Designing a minibinder against ribosomal silencing factor RsfS

The target is ribosomal silencing factor RsfS from Gammaproteobacteria.

Target sequence: MRTEDLLHCTLNDLSDLKAVNVRPIDVRKITPLADYMVIATGNSSRHVRSIAENLITHMKGRMVCPGGIEGDKDDEWVLVDLGDVIVHIMQQRTRDFYNLEKLWAPVYQDQDEEVALA

Starting binder sequence: HRLVDEVRANFAQAPDPEDPRALQDAGQEAVARLAGEVGSPEELRRLLREAFEEIAEEAGLGEERRRQAEIITGELTNYWRKLQ

In silico complex, binder last:
């Protein structure tokens, strides 16, 4: 499956289970770990687990073998590795606590602003 | 352990230690080199946490950077598994 198709399928599966604040981030220039990181929010530990399980089930039906799963023991955060796409699913409190977008966002999200002072 | 020393050495060479990615880059490079010297994901998490805690203390990193180290540890443990 092509990376763009994988990303599209991932976003649709997340939306189907009503994940909130779904944000894909192109990380090709940032890390060798993936092409895209996708950050999504579930409203409870059970919802986070259900989103992760749905992703895994649907990807297997598409002949995509998930590369791995990480997370904490309370399902406040789950990482699902889909190869070119890594998905972080978290409760909102956990997402705010870790501030993941800052980690993977391009350095100075508005780079032109720093150099435009002239 | 050699992994801890490597992560710390890599961070010391970071062009911008205030860059949130500096910890991730330091750890990723160490894991890529020393994956064969780590016997389990539990051992890797412990070593990465030790290295990042030592870096945070020595460089005076704030709580946000310390918290992000937990996510980085998980990402690098996943990366290590893929190298096996």
């Amino acid at each position: 499956m092509r990376t763009e198709d994988l990303l599209h399928c991932t976003l649709n599966d997340l939306s189907d289970l009503k994940a909130v604040n779904v944000r894909p981030i192109d990380v090709r220039k940032i890390t060798p770990l993936a092409d895209y990181m996708v950050i999504a929010t579930g409203n409870s530990s059970r919802h986070v687990r259900s989103i992760a399980e749905n992703l895994i089930t649907h990807m297997k039906g598409r002949m995509v073998c998930p590369g791995g799963i990480e997370g904490d023991k309370d399902d406040e955060w789950v990482l699902v590795d889909l190869g070119d796409v890594i998905v972080h699913i978290m409760q909102q409190r956990t997402r705010d606590f870790y501030n993941l977008e800052k980690l993977w966002a391009p350095v100075y999200q508005d780079q032109d602003e720093e150099v435009a002072l002239a | 352990h050699r992994l801890v020393d490597e992560v710390r050495a890599n961070f010391a060479q970071a062009p911008d230690p205030e860059d949130p990615r500096a910890l991730q880059d330091a750890g990723q490079e160490a894991v890529a080199r020393l994956a064969g010297e780590v016997g389990s994901p539990e051992e890797l998490r412990r070593l990465l946490r030790e290295a990042f805690e030592e870096i945070a203390e020595e460089a005076g990193l704030g709580e946000e950077r310390r918290r992000q180290a937990e996510i980085i540890t998980g990402e690098l443990t996943n990366y290590w598994r893929k190298l096996q």

All structures and binding outcomes here are computer predictions, not measurements.

Step 1. If the starting binder takes alanine 35 to proline, leucine 44 to alanine and glycine 74 to alanine, are the substitutions worth keeping? Result: Not especially; predicted binding barely changes. Positions 35 and 44 have no steady contact with the target before or after. On helix 4, Ala74 rests against target Glu70 and Trp77, which glycine only grazes, but the combination brings no net gain. The starting design remains the baseline, the best so far, on which the next step builds.

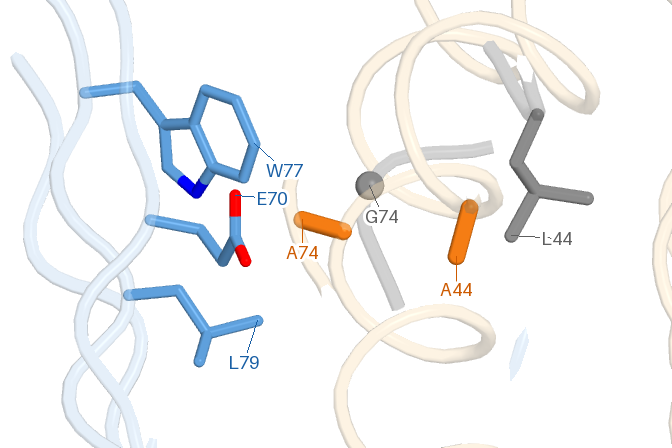
Glycine 74 to alanine and leucine 44 to alanine, with old side chains gray, new ones orange, and target Glu70, Trp77 and Leu79 blue. Here and below, any dashes link polar atoms that lie close in one sampled model; the text counts only contacts that most of the models share.

Step 2. Does changing glycine 74 to serine, asparagine 78 to tyrosine and lysine 82 to glutamate compromise recognition of the target? Result: Yes, predicted recognition suffers severely, and the baseline stays. No reliable bound arrangement emerges. In the baseline, Asn78 hydrogen-bonds to target Asp81 and Lys82 forms a salt bridge with it. Glu82 may repel that acid, though its effect is not isolated.

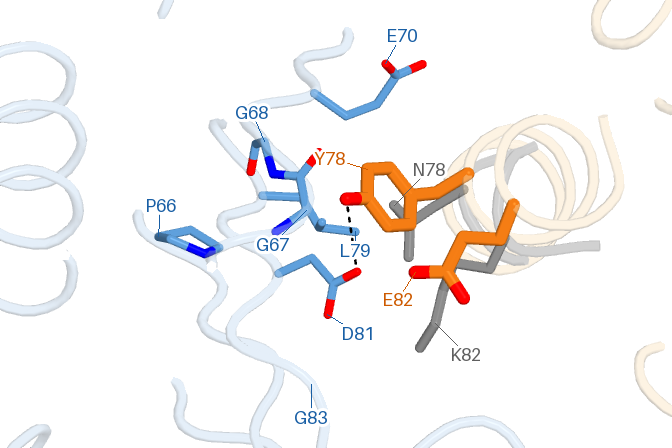
Asparagine 78 to tyrosine and lysine 82 to glutamate, with target Glu70, Leu79 and Asp81.

Step 3. Do aspartate 25 to methionine, isoleucine 72 to leucine and arginine 81 to lysine help or harm binding? Result: Neither, really, in the prediction, so the baseline holds. Leu72 keeps the packing against target Leu103, and Lys81 keeps the salt bridge to target Glu70, as suits conservative substitutions. Position 25, on helix 2, gives up only a faint touch on target Ile30.

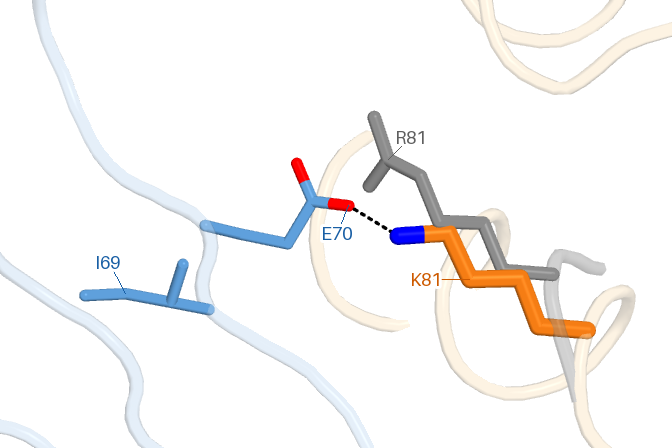
Arginine 81 to lysine, with target Ile69 and Glu70.

Step 4. Would arginine 21 to tryptophan, glutamine 24 to asparagine and isoleucine 71 to tyrosine be worth keeping? Result: No, predicted binding declines sharply. The variant cannot be placed with confidence. In the baseline, Arg21 leans on target Ile30, Gln24 skims the surface, and Ile71 nestles among target Trp77, Tyr98, Leu100 and Trp104. Tyrosine may be too large and polar for that hydrophobic pocket.

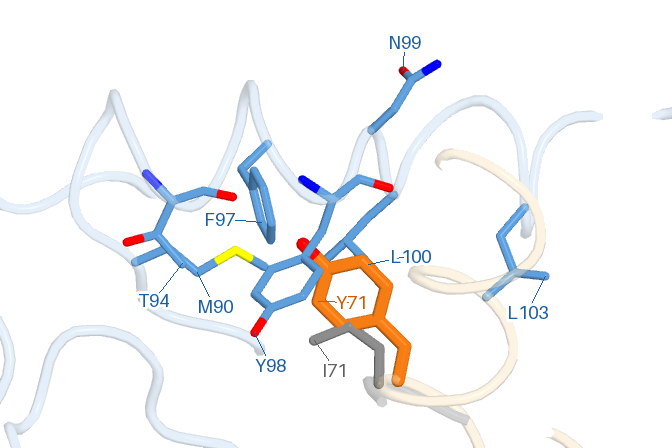
Isoleucine 71 to tyrosine, laid onto the earlier design's pose, with target Met90, Tyr98 and Leu100.

Step 5. Is recognition compromised by aspartate 19 to proline, arginine 45 to valine and arginine 67 to tyrosine? Result: Yes, it is predicted to weaken, and the set is dropped. The new contacts are uncertain. In the baseline, loop residue Asp19 has no steady partner, Arg45 on helix 3 pairs with target Glu70, and Arg67 lies against target Phe97 and Tyr98, hydrogen-bonding to the Phe97 backbone. Losing these arginine interactions is a plausible cause.

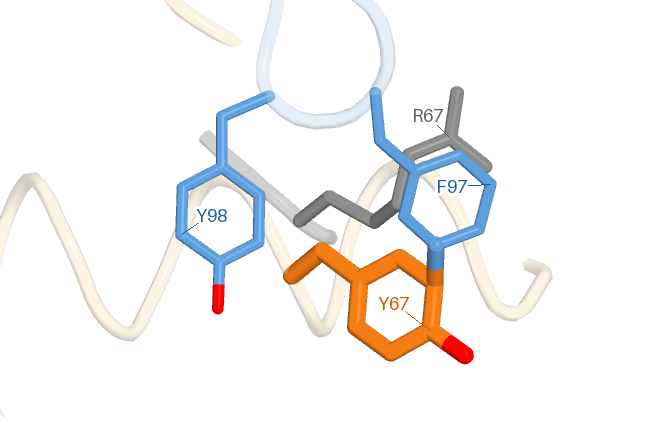
Arginine 67 to tyrosine, with target Phe97 and Tyr98.

Step 6. Does changing glutamate 75 to arginine, asparagine 78 to isoleucine and lysine 82 to asparagine help or harm? Result: It harms predicted binding, so the baseline stands. No dependable complex is found. The substitutions remove the groups that hydrogen-bond to target His88 (Glu75) and engage target Asp81 (Asn78 and Lys82), perhaps stripping helix 4 of too much polar support.

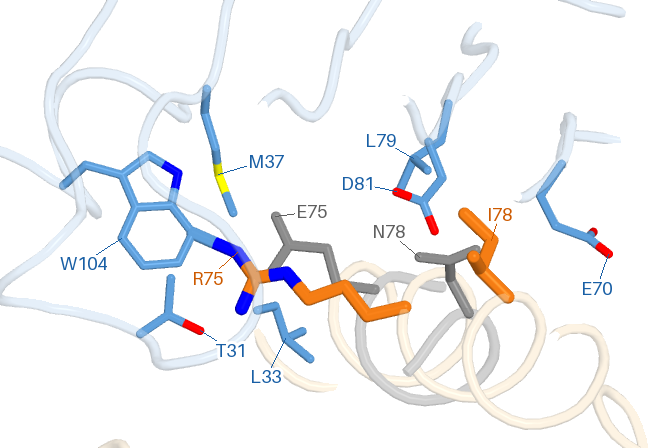
Glutamate 75 to arginine and asparagine 78 to isoleucine, with target Leu79, Asp81 and Trp104.

Step 7. If arginine 67 to lysine, glutamate 75 to leucine and asparagine 78 to arginine were adopted, would they be worth keeping? Result: No, computed binding declines. The binder's placement is unclear, so explanations are tentative. Leucine cannot reproduce the hydrogen bond from Glu75 to target His88, Lys67 may hold target Phe97 less well, and a charged Arg78 may sit poorly on target Leu79.

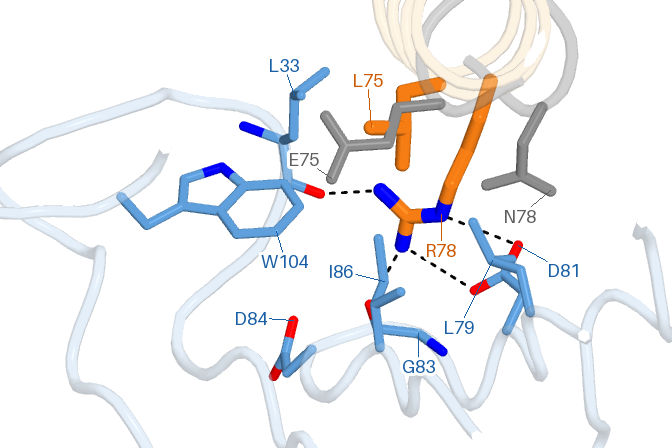
Asparagine 78 to arginine and glutamate 75 to leucine, with target Leu79, Asp81 and Trp104.

Step 8. Do glutamate 64 to valine, isoleucine 71 to alanine and glutamate 75 to proline compromise recognition? Result: Yes, modelled recognition is poorer, and the baseline is unchanged. No convincing fit appears. Valine cannot make the polar links from Glu64 to target Asn99 and Lys102, alanine probably underfills the hydrophobic pocket, and proline may distort helix 4.

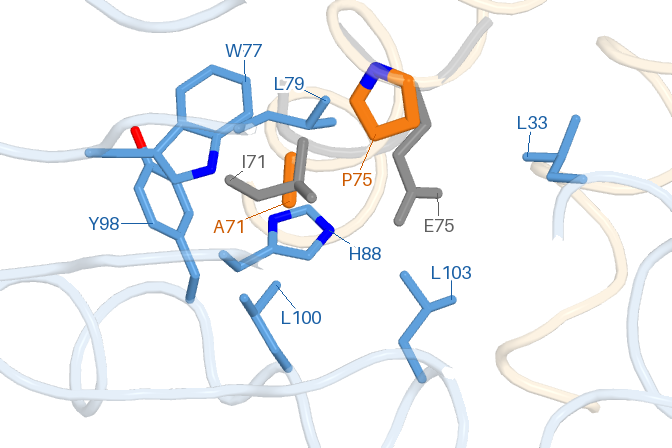
Glutamate 75 to proline and isoleucine 71 to alanine, laid onto the earlier design's pose, with target Trp77, His88 and Tyr98.

Step 9. Does asparagine 78 to leucine help or harm binding? Result: It helps predicted binding and enters the baseline. Leu78 gives up the hydrogen bond to target Asp81 but still lies against Leu79 and Asp81, and now reaches Gly68, Ile69 and Glu70 on another target strand. Elsewhere, binder Glu64 gains packing with target Asn99, while binder Glu75 loses packing with His88. Broader nonpolar coverage appears to outweigh the lost bond.

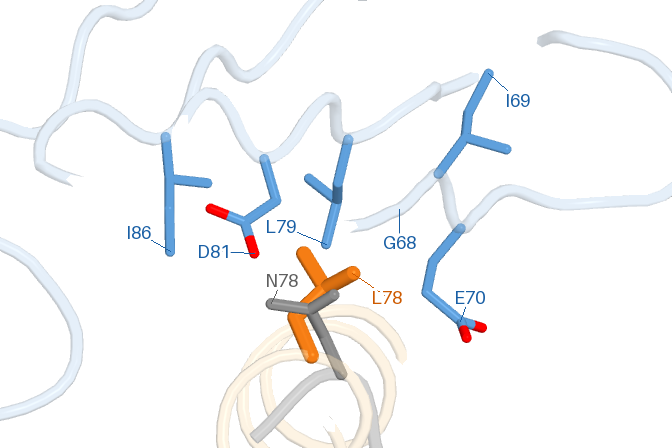
Asparagine 78 to leucine, with target Gly68, Ile69, Glu70, Leu79 and Asp81.

Step 10. Would arginine 21 to valine, glutamate 63 to glutamine and arginine 67 to proline be worth adopting? Result: No, predicted binding falls steeply. The variant has no trustworthy bound structure. In the baseline, Arg21 spans target Ile30 and Leu103, Glu63 merely brushes target Phe97, and Arg67 covers Phe97 and Tyr98. Valine has less reach, and proline probably sacrifices the aromatic contacts while straining helix 4.

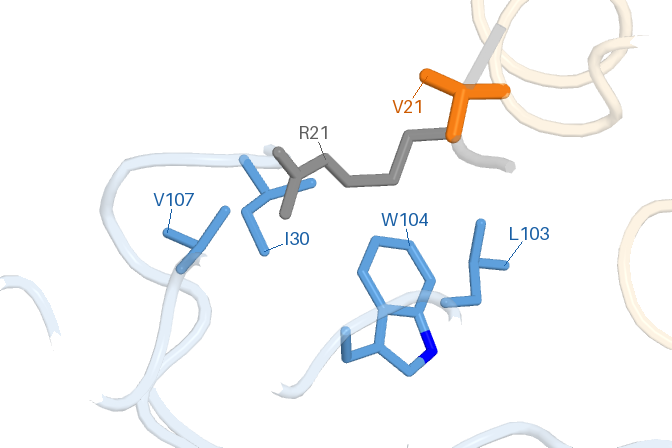
Arginine 21 to valine, with target Ile30, Leu103 and Trp104.

Step 11. Does glutamine 68 to methionine compromise recognition? Result: No, predicted recognition is essentially unaffected, and the baseline keeps glutamine. Gln68 hydrogen-bonds to the backbone of target Tyr98 and Asn99, whereas Met68 rests against Tyr98. Binder Pro20 also loses its packing with target Leu103. The new contact seems roughly to offset the losses.

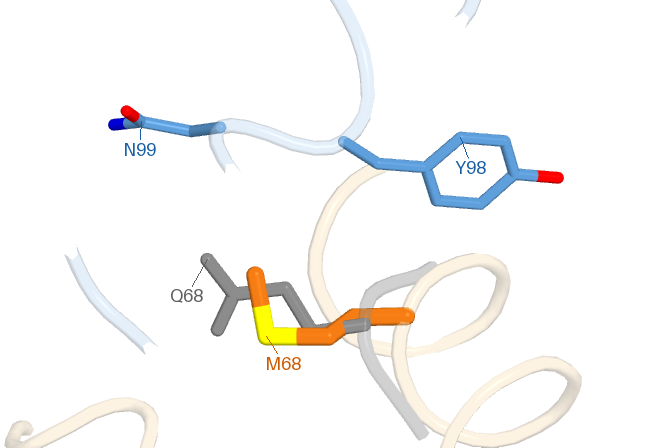
Glutamine 68 to methionine, with target Tyr98 and Asn99.

Step 12. Do glutamate 64 to aspartate, tyrosine 79 to phenylalanine and arginine 81 to tyrosine help or harm? Result: They harm predicted binding and are discarded. Asp64 meets target Phe97 instead of bonding to Asn99, and Tyr81 only grazes target Glu70, losing the salt bridge. Phe79 preserves contact with target Pro32 and Leu33, making it a less likely cause. Binder Gln28 gains a hydrogen bond to target Thr31, but binder Pro20, Arg21 and Leu76 each lose some packing.

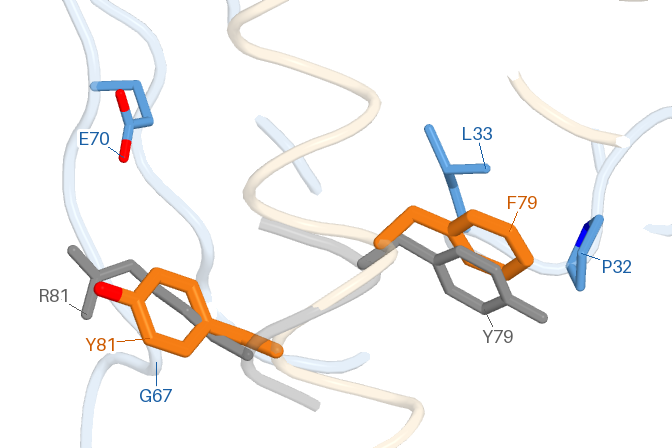
Tyrosine 79 to phenylalanine and arginine 81 to tyrosine, with target Pro32, Leu33 and Glu70.

Step 13. Would alanine 14 to serine, glutamine 24 to valine and glycine 74 to alanine be worth keeping? Result: Yes, predicted binding improves, and all three join the baseline. Loop position 14 has no steady contact, Val24 meets target Trp104 as glutamine does, and Ala74 settles against target Glu70 and Trp77. The binder's own Glu70 gains packing with target Tyr98, and Lys82 with target Gly83, while binder Glu64 and Tyr79 lose some. Ala74 may fill a gap, but it also appears in the neutral step 1, and no single substitution can take the credit.

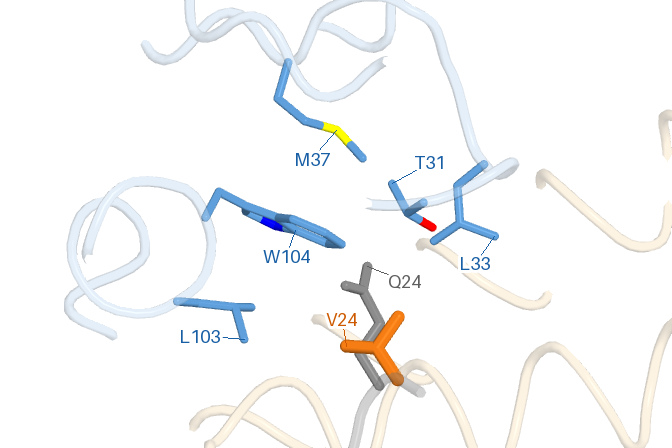
Glutamine 24 to valine, with target Leu33, Leu103 and Trp104.

Step 14. Does proline 20 to isoleucine compromise recognition? Result: Yes, predicted recognition declines, so proline stays. Ile20 presses against target Leu103, which Pro20 hardly reaches in this baseline, but binder Arg67 and Glu70 lose their contacts with target Tyr98. Proline at the start of helix 2 may help set the binder's overall fit.

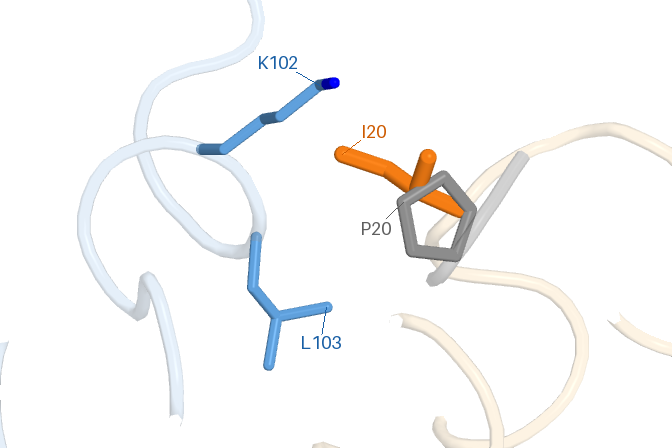
Proline 20 to isoleucine, with target Lys102 and Leu103.

Step 15. Do glutamine 13 to arginine, glutamate 29 to leucine and lysine 82 to arginine help or harm? Result: They help predicted binding and are carried into the baseline. Positions 13 and 29, on helices 1 and 2, make no steady target contact either way. Arg82 retains the salt bridge to target Asp81 and the hydrogen bond to the Leu33 backbone, trading contacts with Gly83 for packing against Asp81. Its broad charged group may suit that acid, though indirect effects of the other two remain possible.

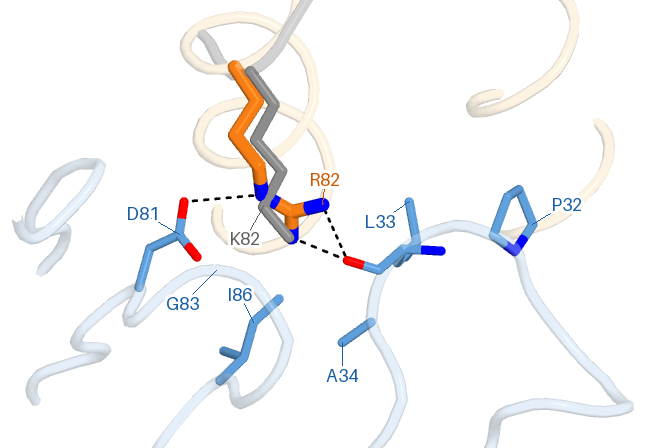
Lysine 82 to arginine, with target Leu33, Asp81 and Gly83.

Step 16. If arginine 21 to valine, glutamine 68 to threonine and alanine 74 to tyrosine were adopted, would they be worth keeping? Result: No, predicted binding declines greatly. Val21 keeps target Ile30 but loses Leu103 and Trp104. Thr68 touches target Leu103 instead of bonding to the backbone of Tyr98 and Asn99. Tyr74 meets target Gly71, Trp77 and Leu79, and its bulk may displace the binder. Consistent with a shift, binder Val24 leaves target Trp104, and binder Glu64 and Glu70 lose hydrogen bonds.

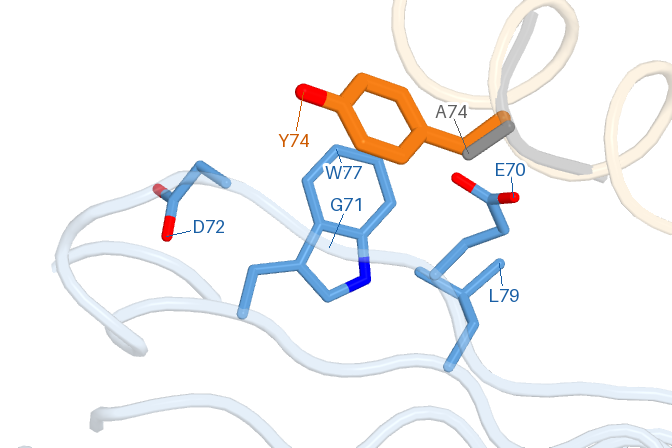
Alanine 74 to tyrosine, with target Gly71, Trp77 and Leu79.

The best design overall combines steps 9, 13 and 15. It has a confidently modelled interface and is predicted to bind far better than the start.

Final binder sequence: HRLVDEVRANFARSPDPEDPRALVDAGQLAVARLAGEVGSPEELRRLLREAFEEIAEEAGLGEERRRQAEIITAELTLYWRRLQ

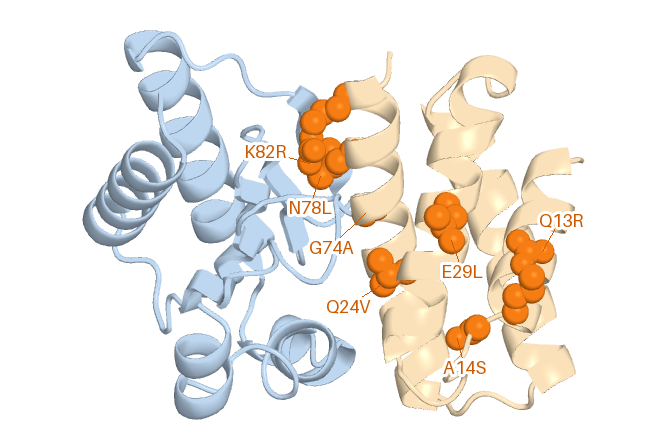
The whole final complex, with the target pale blue, the binder pale orange and side chains that differ from the start as orange spheres.

The predictions favor an interface carried by helix 4, with an aliphatic centre. Binder Ile71 fills the pocket of target Trp77, Met90, Tyr98 and Leu100, a small Ala74 fits against Trp77, and isoleucine or leucine at 72 covers Leu103. Binder Leu78, the only gain isolated by a single substitution, spreads across the target's strands, while Leu76 and Tyr79 meet target Leu33. From helix 2, a long Arg21 and a compact Val24 rest on target Trp104.

Around this centre, the favored designs keep polar partners: basic residues at 45 and 81 for target Glu70, arginine at 82 for target Asp81, glutamate at 75 for target His88 and Trp104, and Glu64, Arg67, Gln68 and Glu70 for the target stretch from Phe97 to Lys102.

The predictions disfavor isoleucine in place of Pro20. On the less certain evidence of combined substitutions, they also disfavor proline within helix 4, tyrosine at 71 or 74, shortened side chains at 21 or 71, and removing or reversing the paired charges.